The binder, an antibody Fv, covers a mixed surface on basic phospholipase A2 chain HDP-1P from Vipera nikolskii. Helices and loops near the target's N-terminus expose aromatic and aliphatic side chains, beside a lysine-bearing stretch from nearer its C-terminus.

Target sequence: NLFQFAKMINGKLGAFSVWNYISYGCYCGWGGQGTPKDATDRCCFVHDCCYGRVRGCNPKLAIYAYSFKKGNIVCGKNNGCLRDICECDRVAANCFHQNQNTYNKNYKFLSSSRCRQTSEQC

Starting binder: VH: QVQLVQSGAEVKKPGASVKVSCKASGYTSPFYLSHWVRQAPGQGLEWMGRILFLLGETKYAPRLQDRVTMTRDTSTSTVYMELSSLRSEDTAVYYCAREEPTKRKLSFVWGQGTTVTVSS VL: DVVMTQSPLSLPVTLGQPASISCKSSQSLQYGNQVVFLNWFQQRPGQSPRRLIYKVSTRDSGVPDRFSGSGSGTDFTLKISRVEAEDVGVYYCMQSDFPPHTFGQGTRLEIK

Predicted complex (target, then binder):
């Protein structure tokens, strides 16, 4: 669920880090449109696409099993849609960490007028 | 459109503690920051710290970090600020404020304030 | 701590005339082309503060367009194009780029 995803982000990137991704670029936080602005925004685009493929669970509410081992996110024993959601969240949190060096404050709380290009398809 | 309602005025003696509550209505997202800001009589605003409501993570102003504690209760949508070892200079109006992103904009809403008076 | 210094501290203005409030930071808030999280708040007599502007120049919802913000680096300005009676109060800038978040000391706007 969203609490678990937020914990993954903060566990991977540090306290309060989820705040930096709640409303970023064209795809982070609220679903989106247009072309992803950068690598971080593309993490969100891919995450949105990943959630869109999940059937049988609400990704925002469903509780899955996971843990941290040696600083790595490890999805536990999950069935069906819970496994898929956990992997969506794990990949996205890792993606944020891997692209931290190009994170751009200019894309925080970006106006939707900056996202009017043709929406990229999953 | 979110309203923040704070607990009532308090009168305290030096050395005591005070705990002020701030309850939200119209809550739609757990992803917001609550700030606490105080204003001594006739003076400007001083940021005391913030709490990330979802996870309970806190960051305090260094000047206050030894005396301030911020907590929250997810079941009642309430945040709390506790200030210990009160001194006369802690006499102030204490405000909570909520910073929340909503559909690509950033909302910033203040509570009505809570007067805390510290006197002998 | 980043110190935010406002000028003037007292600003008497004739109704219908423009007003300008300066806010200066003790260090640059600007990193390259990245946006600065510089806010402006209004506190009317006896009321809680209300945010007018965030990210230097973005007006908050319900804020009249006679209010505008500008600036970069260390120098930021709030302008009111035509002052109205309801604009009486104290105006504060606040930076939220560097913890602890810090306010300017306030500018009291009064009608002459």
């Amino acid at each position: 669920n969203l609490f678990q995803f937020a914990k993954m982000i903060n566990g991977k990137l540090g306290a309060f880090s989820v705040w930096n991704y709640i409303s970023y670029g064209c795809y982070c936080g609220w679903g989106g449109q247009g072309t992803p602005k950068d690598a971080t925004d593309r993490c969100c685009f891919v995450h949105d696409c990943c959630y869109g493929r999940v059937r049988g669970c609400n990704p925002k509410l469903a509780i899955y099993a996971y843990s941290f081992k040696k600083g790595n996110i490890v999805c536990g024993k999950n069935n069906g849609c819970l496994r898929d959601i956990c992997e969506c969240d794990r990949v996205a949190a890792n993606c944020f960490h891997q692209n931290q060096n190009t994170y751009n404050k200019n894309y925080k709380f970006l106006s939707s007028s900056r996202c009017r290009q043709t929406s990229e398809q999953c | 459109q979110v309203q923040l309602v704070q607990s009532g005025a308090e009168v305290k003696k030096p050395g005591a503690s005070v705990k002020v509550s701030c309850k939200a209505s119209g809550y739609t997202s757990p992803f917001y920051l609550s700030h606490w800001v105080r204003q001594a009589p006739g003076q400007g605003l001083e940021w005391m710290g913030r709490i990330l409501f979802l996870l309970g993570e806190t960051k305090y102003a260094p000047r206050l970090q030894d005396r301030v504690t911020m907590t929250r209760d997810t079941s009642t949508s309430t945040v709390y600020m506790e200030l210990s070892s009160l001194r006369s200079e802690d006499t102030a109006v204490y405000y909570c404020a909520r910073e929340e992103p909503t559909k690509r904009k950033l909302s910033f809403v203040w509570g009505q304030g809570t007067t805390v008076t510290v006197s002998s | 701590d980043v110190v935010m210094t406002q000028s003037p501290l007292s600003l008497p203005v004739t109704l219908g005339q423009p007003a300008s409030i300066s806010c200066k930071s003790s260090q640059s808030l600007q990193y390259g082309n990245q946006v600065v999280f510089l806010n402006w708040f209004q506190q009317r007599p006896g009321q809680s503060p209300r945010r007018l502007i965030y990210k230097v120049s973005t007006r908050d919802s319900g804020v009249p367009d006679r209010f505008s913000g500008s600036g970069s680096g260390t120098d930021f300005t709030l302008k009111i194009s035509r002052v109205e009676a309801e604009d009486v109060g104290v105006y504060y800038c606040m930076q939220s780029d560097f913890p602890p978040h810090t306010f300017g000391q306030g500018t009291r706007l009064e009608i002459k």

All structures and binding outcomes here are computed predictions, not measurements. Numbering runs sequentially along each chain and follows no antibody scheme.

## Heavy-chain R104G

What happens to binding when the heavy chain carries R104G? It is predicted to improve. In CDR-H3, Arg104 hydrogen-bonds to the backbone of target Cys26 and Gly31, whereas glycine only grazes target Phe109, Leu110 and Ser111. Perhaps holding the arginine in place costs more than its bonds return. This variant becomes the parent sequence.

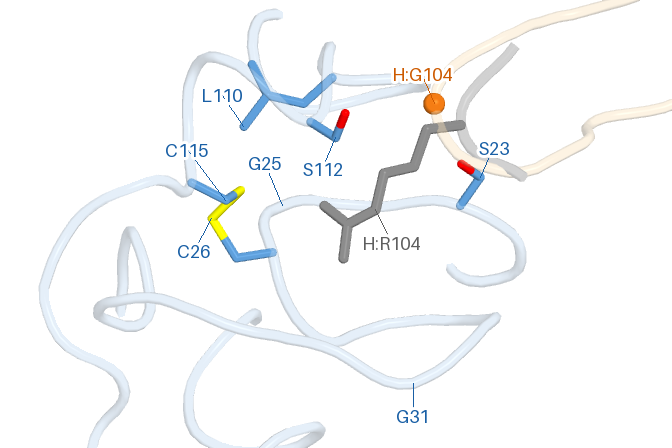
Heavy-chain R104G, with the old side chain gray, the new residue orange, and target residues including Cys26, Gly31 and Leu110 blue. Here and below, any dashes link polar atoms that lie close in one sampled model; the text follows the consensus of the predictions, so the two can differ.

## Light-chain V35Y

Is light-chain V35Y an improvement over the parent sequence? No, it is a predicted step backward. Val35 uses its backbone to hydrogen-bond with target Lys105 and Asn106, while tyrosine hardly reaches them. Light-chain Gln34 and Phe37 also lose their packing against Lys105, suggesting that the bulky ring displaces CDR-L1. Valine stays.

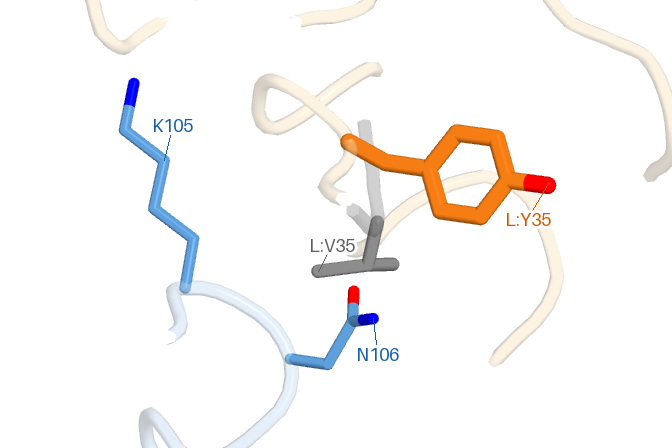
Light-chain V35Y beside target Lys105 and Asn106.

## Heavy-chain L55K, E57F and G104F

How should we characterise heavy-chain L55K, E57F and G104F together? As very unfavourable: predicted binding suffers greatly. In the parent sequence, Leu55 lies against target Phe3, Ala6, Lys7 and Asn10, and Glu57 hydrogen-bonds to Asn10 and the Phe16 backbone. Disturbing that fit is a plausible cause, but the variant cannot be placed reliably, and no single replacement can be blamed. None is kept.

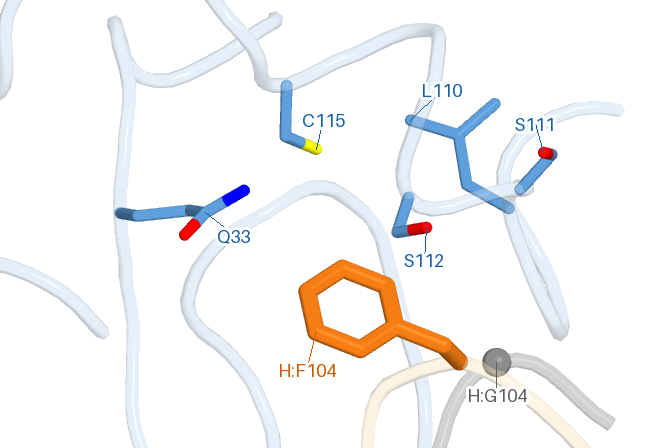
Heavy-chain G104F near target Leu110, Ser111 and Ser112.

## Heavy-chain K59V

Would skipping heavy-chain K59V mean missing a better binder? No, modelled binding declines, so lysine stays. Both side chains touch target Phe16, but heavy-chain Glu57 loses contact with target Ala15. Lysine's long, flexible stem may suit this edge better than a short, branched side chain.

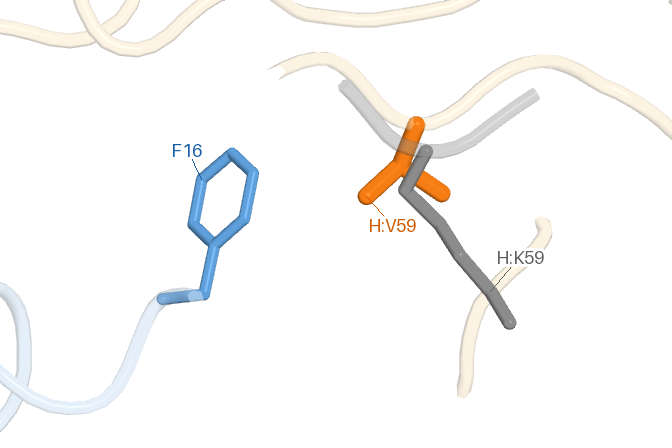
Heavy-chain K59V beside target Phe16.

## Light-chain F37Y

What does light-chain F37Y do to binding? It is expected to stay level. The ring still meets target Lys105 and Phe109, though no longer Lys108. The added hydroxyl finds no evident partner, and phenylalanine remains.

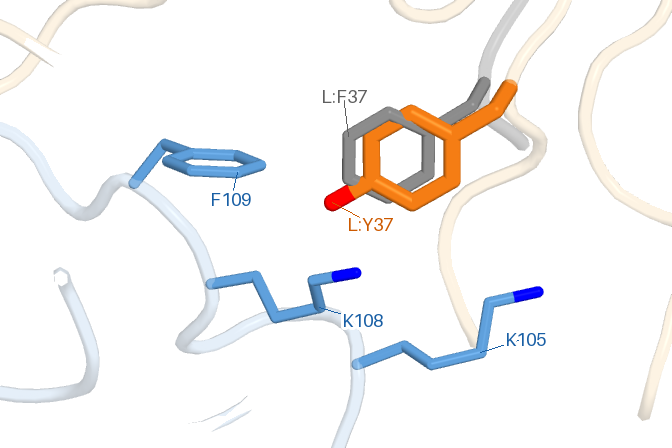
Light-chain F37Y with target Lys105, Lys108 and Phe109.

## Heavy-chain G104K

Does heavy-chain G104K improve on the parent sequence? No, the prediction puts it on par, and glycine is retained. Lysine skims target Ser111 and Ser112, engaging as little as glycine does. Since lysine is tolerated, positive charge alone seems not to explain arginine's disadvantage.

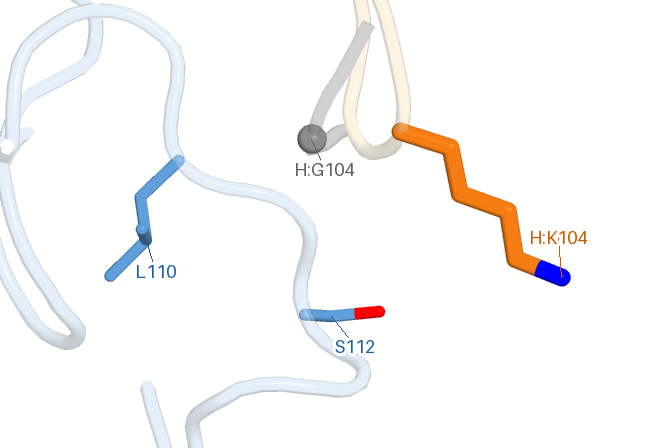
Heavy-chain G104K near target Leu110 and Ser112.

## Heavy-chain L33A

What is the effect of heavy-chain L33A? Neutral: computed binding is essentially unaltered. Leucine spans target Phe16 and Trp19, while alanine reaches only Trp19. Heavy-chain Arg50 and Lys59 also leave Phe16, but heavy-chain Leu52 gains contact with Trp19, which may compensate. Leucine stays at 33.

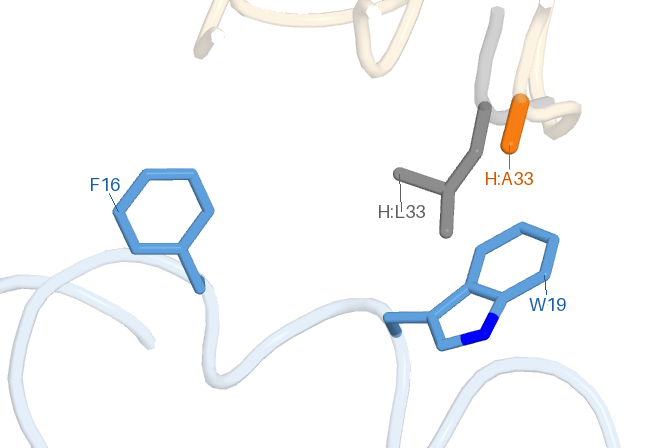
Heavy-chain L33A beside target Phe16 and Trp19.

## Heavy-chain L33S and T58Y, light-chain F37Q

Would we overlook a better binder by omitting heavy-chain L33S and T58Y with light-chain F37Q? No, predicted binding falls sharply, and no dependable arrangement emerges. Thr58 scarcely contacts the target, but Leu33 and Phe37 cover its Phe16, Trp19 and Phe109 between them. Polar replacements may serve those rings poorly, though the effects cannot be separated. All are set aside.

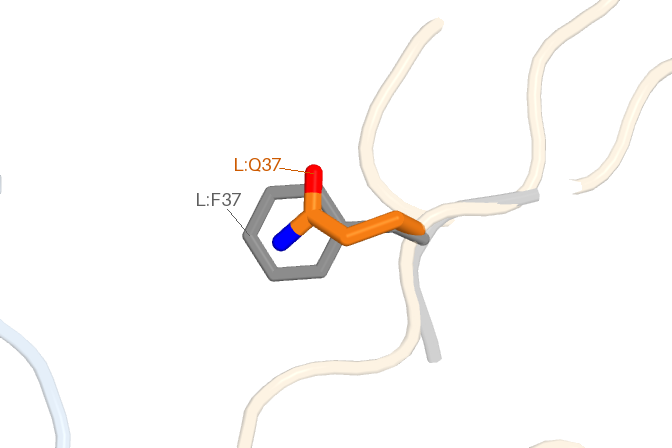
Light-chain F37Q, with the old binder laid onto the new pose and no target residue close enough to draw.

## Heavy-chain L54I

How does binding respond to heavy-chain L54I? It is predicted to improve. Both isomers rest on target Phe3. Elsewhere, heavy-chain Phe31 gains target Val18, while light-chain Asn33 and Gln34 lose hydrogen bonds. Branching closer to the backbone may seat CDR-H2 better, but the contacts do not settle the reason. Ile54 joins the parent sequence.

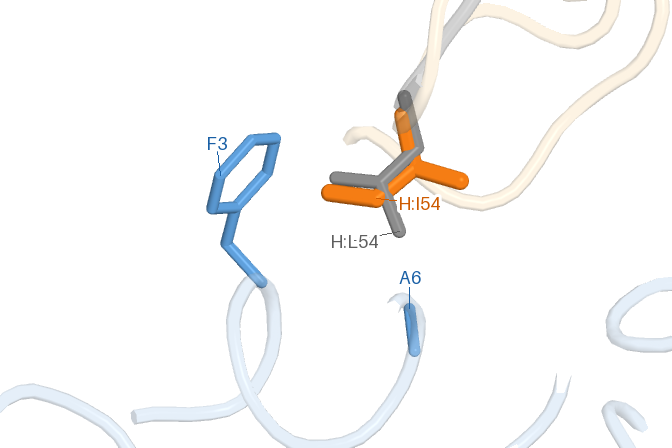
Heavy-chain L54I beside target Phe3 and Ala6.

## Light-chain N33D

Is light-chain N33D an advance on the parent sequence? No, it is modelled as about equal. A glancing contact with target Asn106 becomes a hydrogen bond from the aspartate's backbone. Possibly offsetting this, heavy-chain Phe31 and Leu55 lose target Val18 and Lys7, respectively. The parent sequence is unchanged.

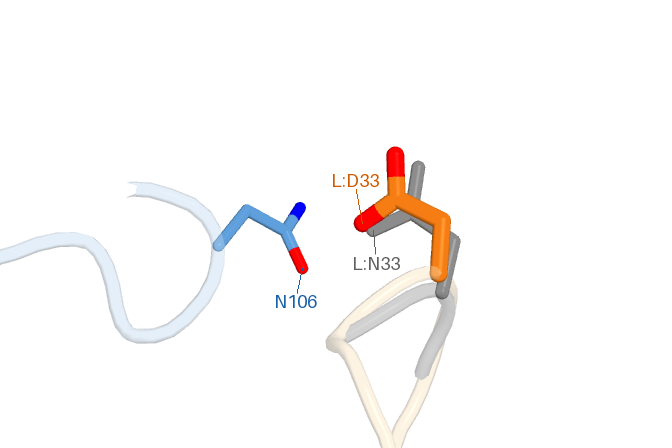
Light-chain N33D beside target Asn106.

## Heavy-chain E99N, light-chain N33D and D60S

How would you describe heavy-chain E99N combined with light-chain N33D and D60S? As neutral for predicted binding. Asn99 lies against target Trp19 as glutamate does, Asp33 only brushes target Asn106, and position 60 has no consistent target contact in either form. The combination is not adopted.

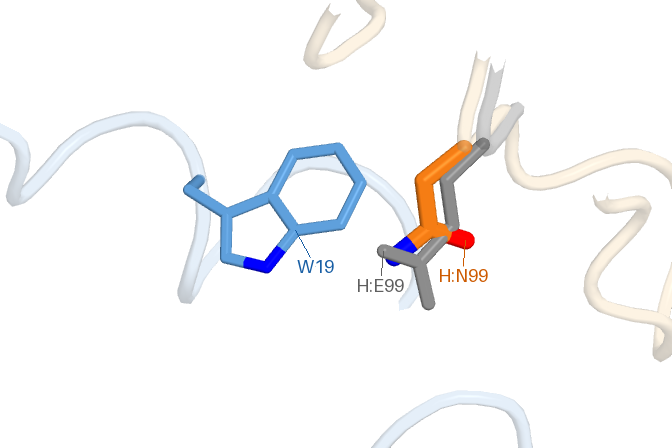
Heavy-chain E99N beside target Trp19.

## Heavy-chain F31L and T102V, light-chain N33D

Would passing over heavy-chain F31L and T102V with light-chain N33D cost us a better binder? Yes, predicted binding is slightly better, and all three enter the parent sequence. Leu31 keeps target Leu2 and Ile22 but gives up Val18. Heavy-chain Pro30 and Ile54 now reach Leu2, and Ile54 adds target Ala6. Val102 and Asp33 remain marginal at target Trp30 and Asn106. The heavy chain may settle closer to the N-terminal helix, but no replacement can take sole credit.

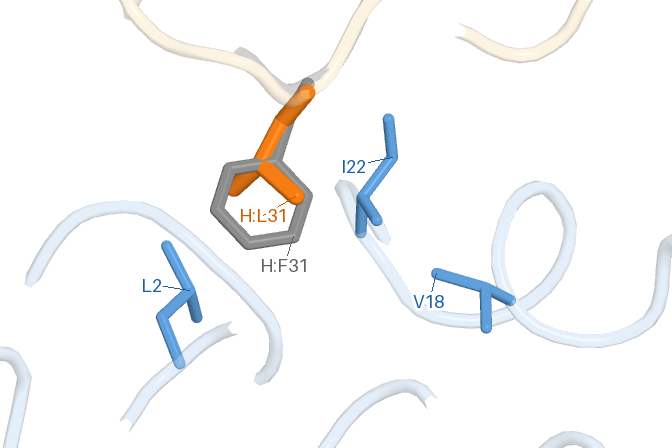
Heavy-chain F31L with target Leu2, Val18 and Ile22.

## Heavy-chain E99N

What happens when heavy-chain E99N comes alone? Binding is expected to deteriorate, so glutamate stays. Contact with target Trp19 persists, but heavy-chain Leu33 loses target Phe16, and light-chain Lys55 loses its bond to the target's Phe109 backbone. Since the earlier combination containing E99N is neutral, its effect probably depends on the surrounding sequence.

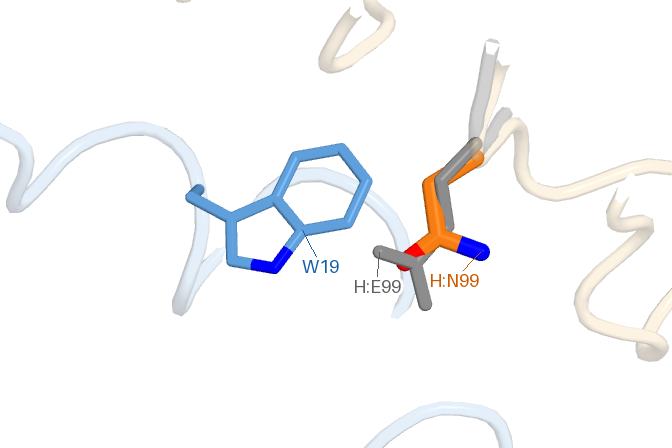
Heavy-chain E99N next to target Trp19.

## Heavy-chain G104R, light-chain Q34E and V35P

Does heavy-chain G104R with light-chain Q34E and V35P beat the parent sequence? No, it is a computed step backward and is not kept. Arg104 bonds to the backbone of target Gly25 and Trp30, while heavy-chain Pro101 loses target Ser23 and Phe109. Glu34 leaves target Lys105, and Pro35 loses valine's bonds to Lys105 and Asn106. Proline's lack of a backbone NH may contribute, although it is not tested alone.

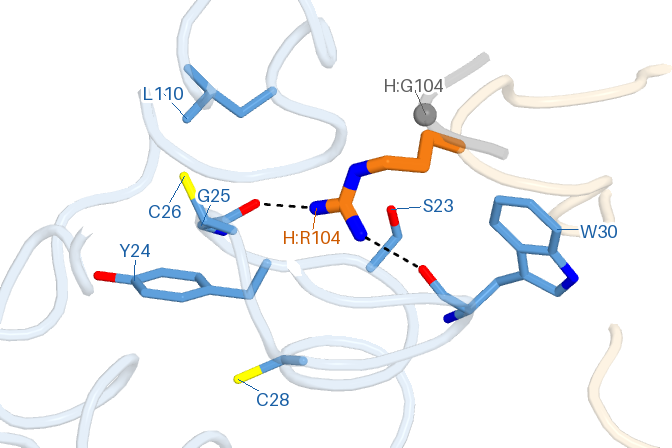
Heavy-chain G104R near target Gly25, Cys26 and Trp30.

## Light-chain V35E

What sort of effect does light-chain V35E have? A strongly unfavourable one on predicted binding, so valine remains. An acid might seem a natural partner for target Lys105, yet no trustworthy pose results. Considered alongside tyrosine, this suggests that compact, nonpolar valine helps position the backbone for hydrogen bonding.

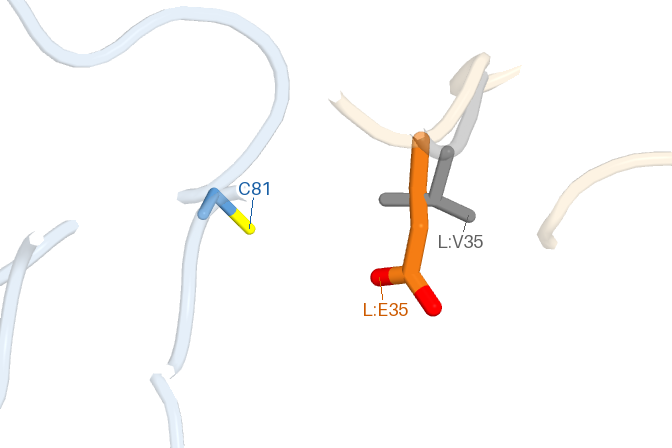
Light-chain V35E, with the old binder laid onto the new pose and target Cys81 drawn.

## Heavy-chain G104E and L106H, light-chain Q34D

Would leaving out heavy-chain G104E and L106H with light-chain Q34D mean missing a better binder? No, modelled binding declines. Glu104 gains a hydrogen bond to target Ser112, and Asp34 still meets target Lys105. However, His106 lacks leucine's contact with target Trp19, and heavy-chain Pro101 loses target Phe109. The lost aromatic coverage may outweigh the new bond. The parent sequence stands.

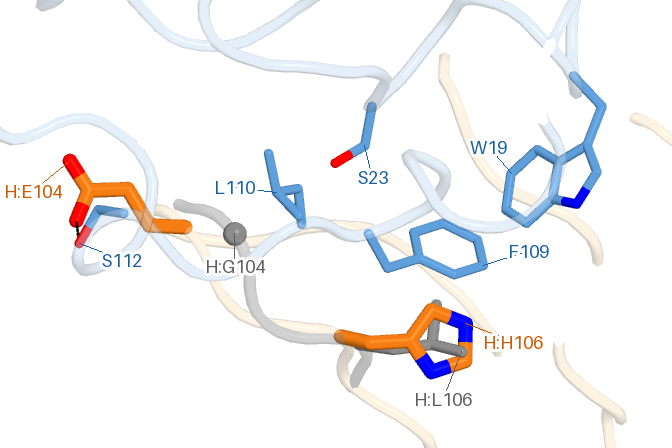
Heavy-chain G104E and L106H with target Trp19, Phe109 and Ser112.

## What this target wants

The best design carries heavy-chain F31L, L54I, T102V and R104G with light-chain N33D, and is predicted to bind far better than the start.

Its sequence: VH: QVQLVQSGAEVKKPGASVKVSCKASGYTSPLYLSHWVRQAPGQGLEWMGRILFILGETKYAPRLQDRVTMTRDTSTSTVYMELSSLRSEDTAVYYCAREEPVKGKLSFVWGQGTTVTVSS VL: DVVMTQSPLSLPVTLGQPASISCKSSQSLQYGDQVVFLNWFQQRPGQSPRRLIYKVSTRDSGVPDRFSGSGSGTDFTLKISRVEAEDVGVYYCMQSDFPPHTFGQGTRLEIK

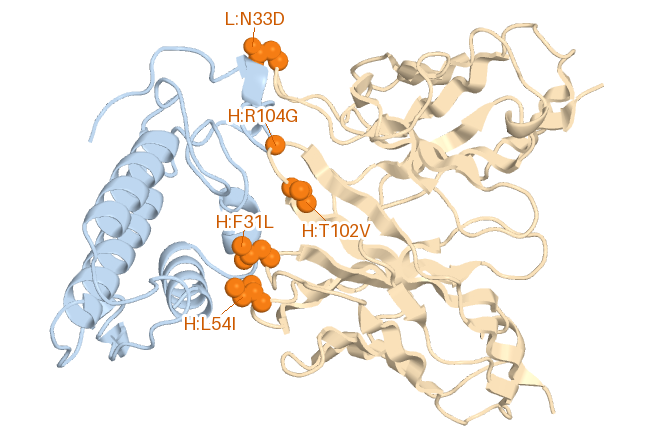
The whole final complex, target pale blue and binder pale orange, with side chains that differ from the start as orange spheres.

The predictions favour aliphatic side chains at heavy-chain 31, 54 and 55 against the target's N-terminal helix, with heavy-chain Glu57 bonding to target Asn10 and the Phe16 backbone. They favour keeping target Phe16, Trp19 and Phe109 covered, here by heavy-chain Leu33, Arg50, Leu52, Glu99, Pro101 and Leu106 and light-chain Phe37. Alanine is tolerated at heavy-chain 33, as is tyrosine at light-chain 37.

Along the target's lysine-bearing stretch, the favoured design uses light-chain Val35 for backbone bonds, Asp97 for a salt bridge to target Lys105, and Lys55 for bonds to the target backbone. Heavy-chain 104 needs little contact, and glycine or lysine serves.

The predictions argue against arginine at heavy-chain 104, valine at heavy-chain 59, asparagine alone at heavy-chain 99, and tyrosine or glutamate at light-chain 35. Less certainly, since the evidence comes from combinations, they discourage making the binder's nonpolar contact residues polar.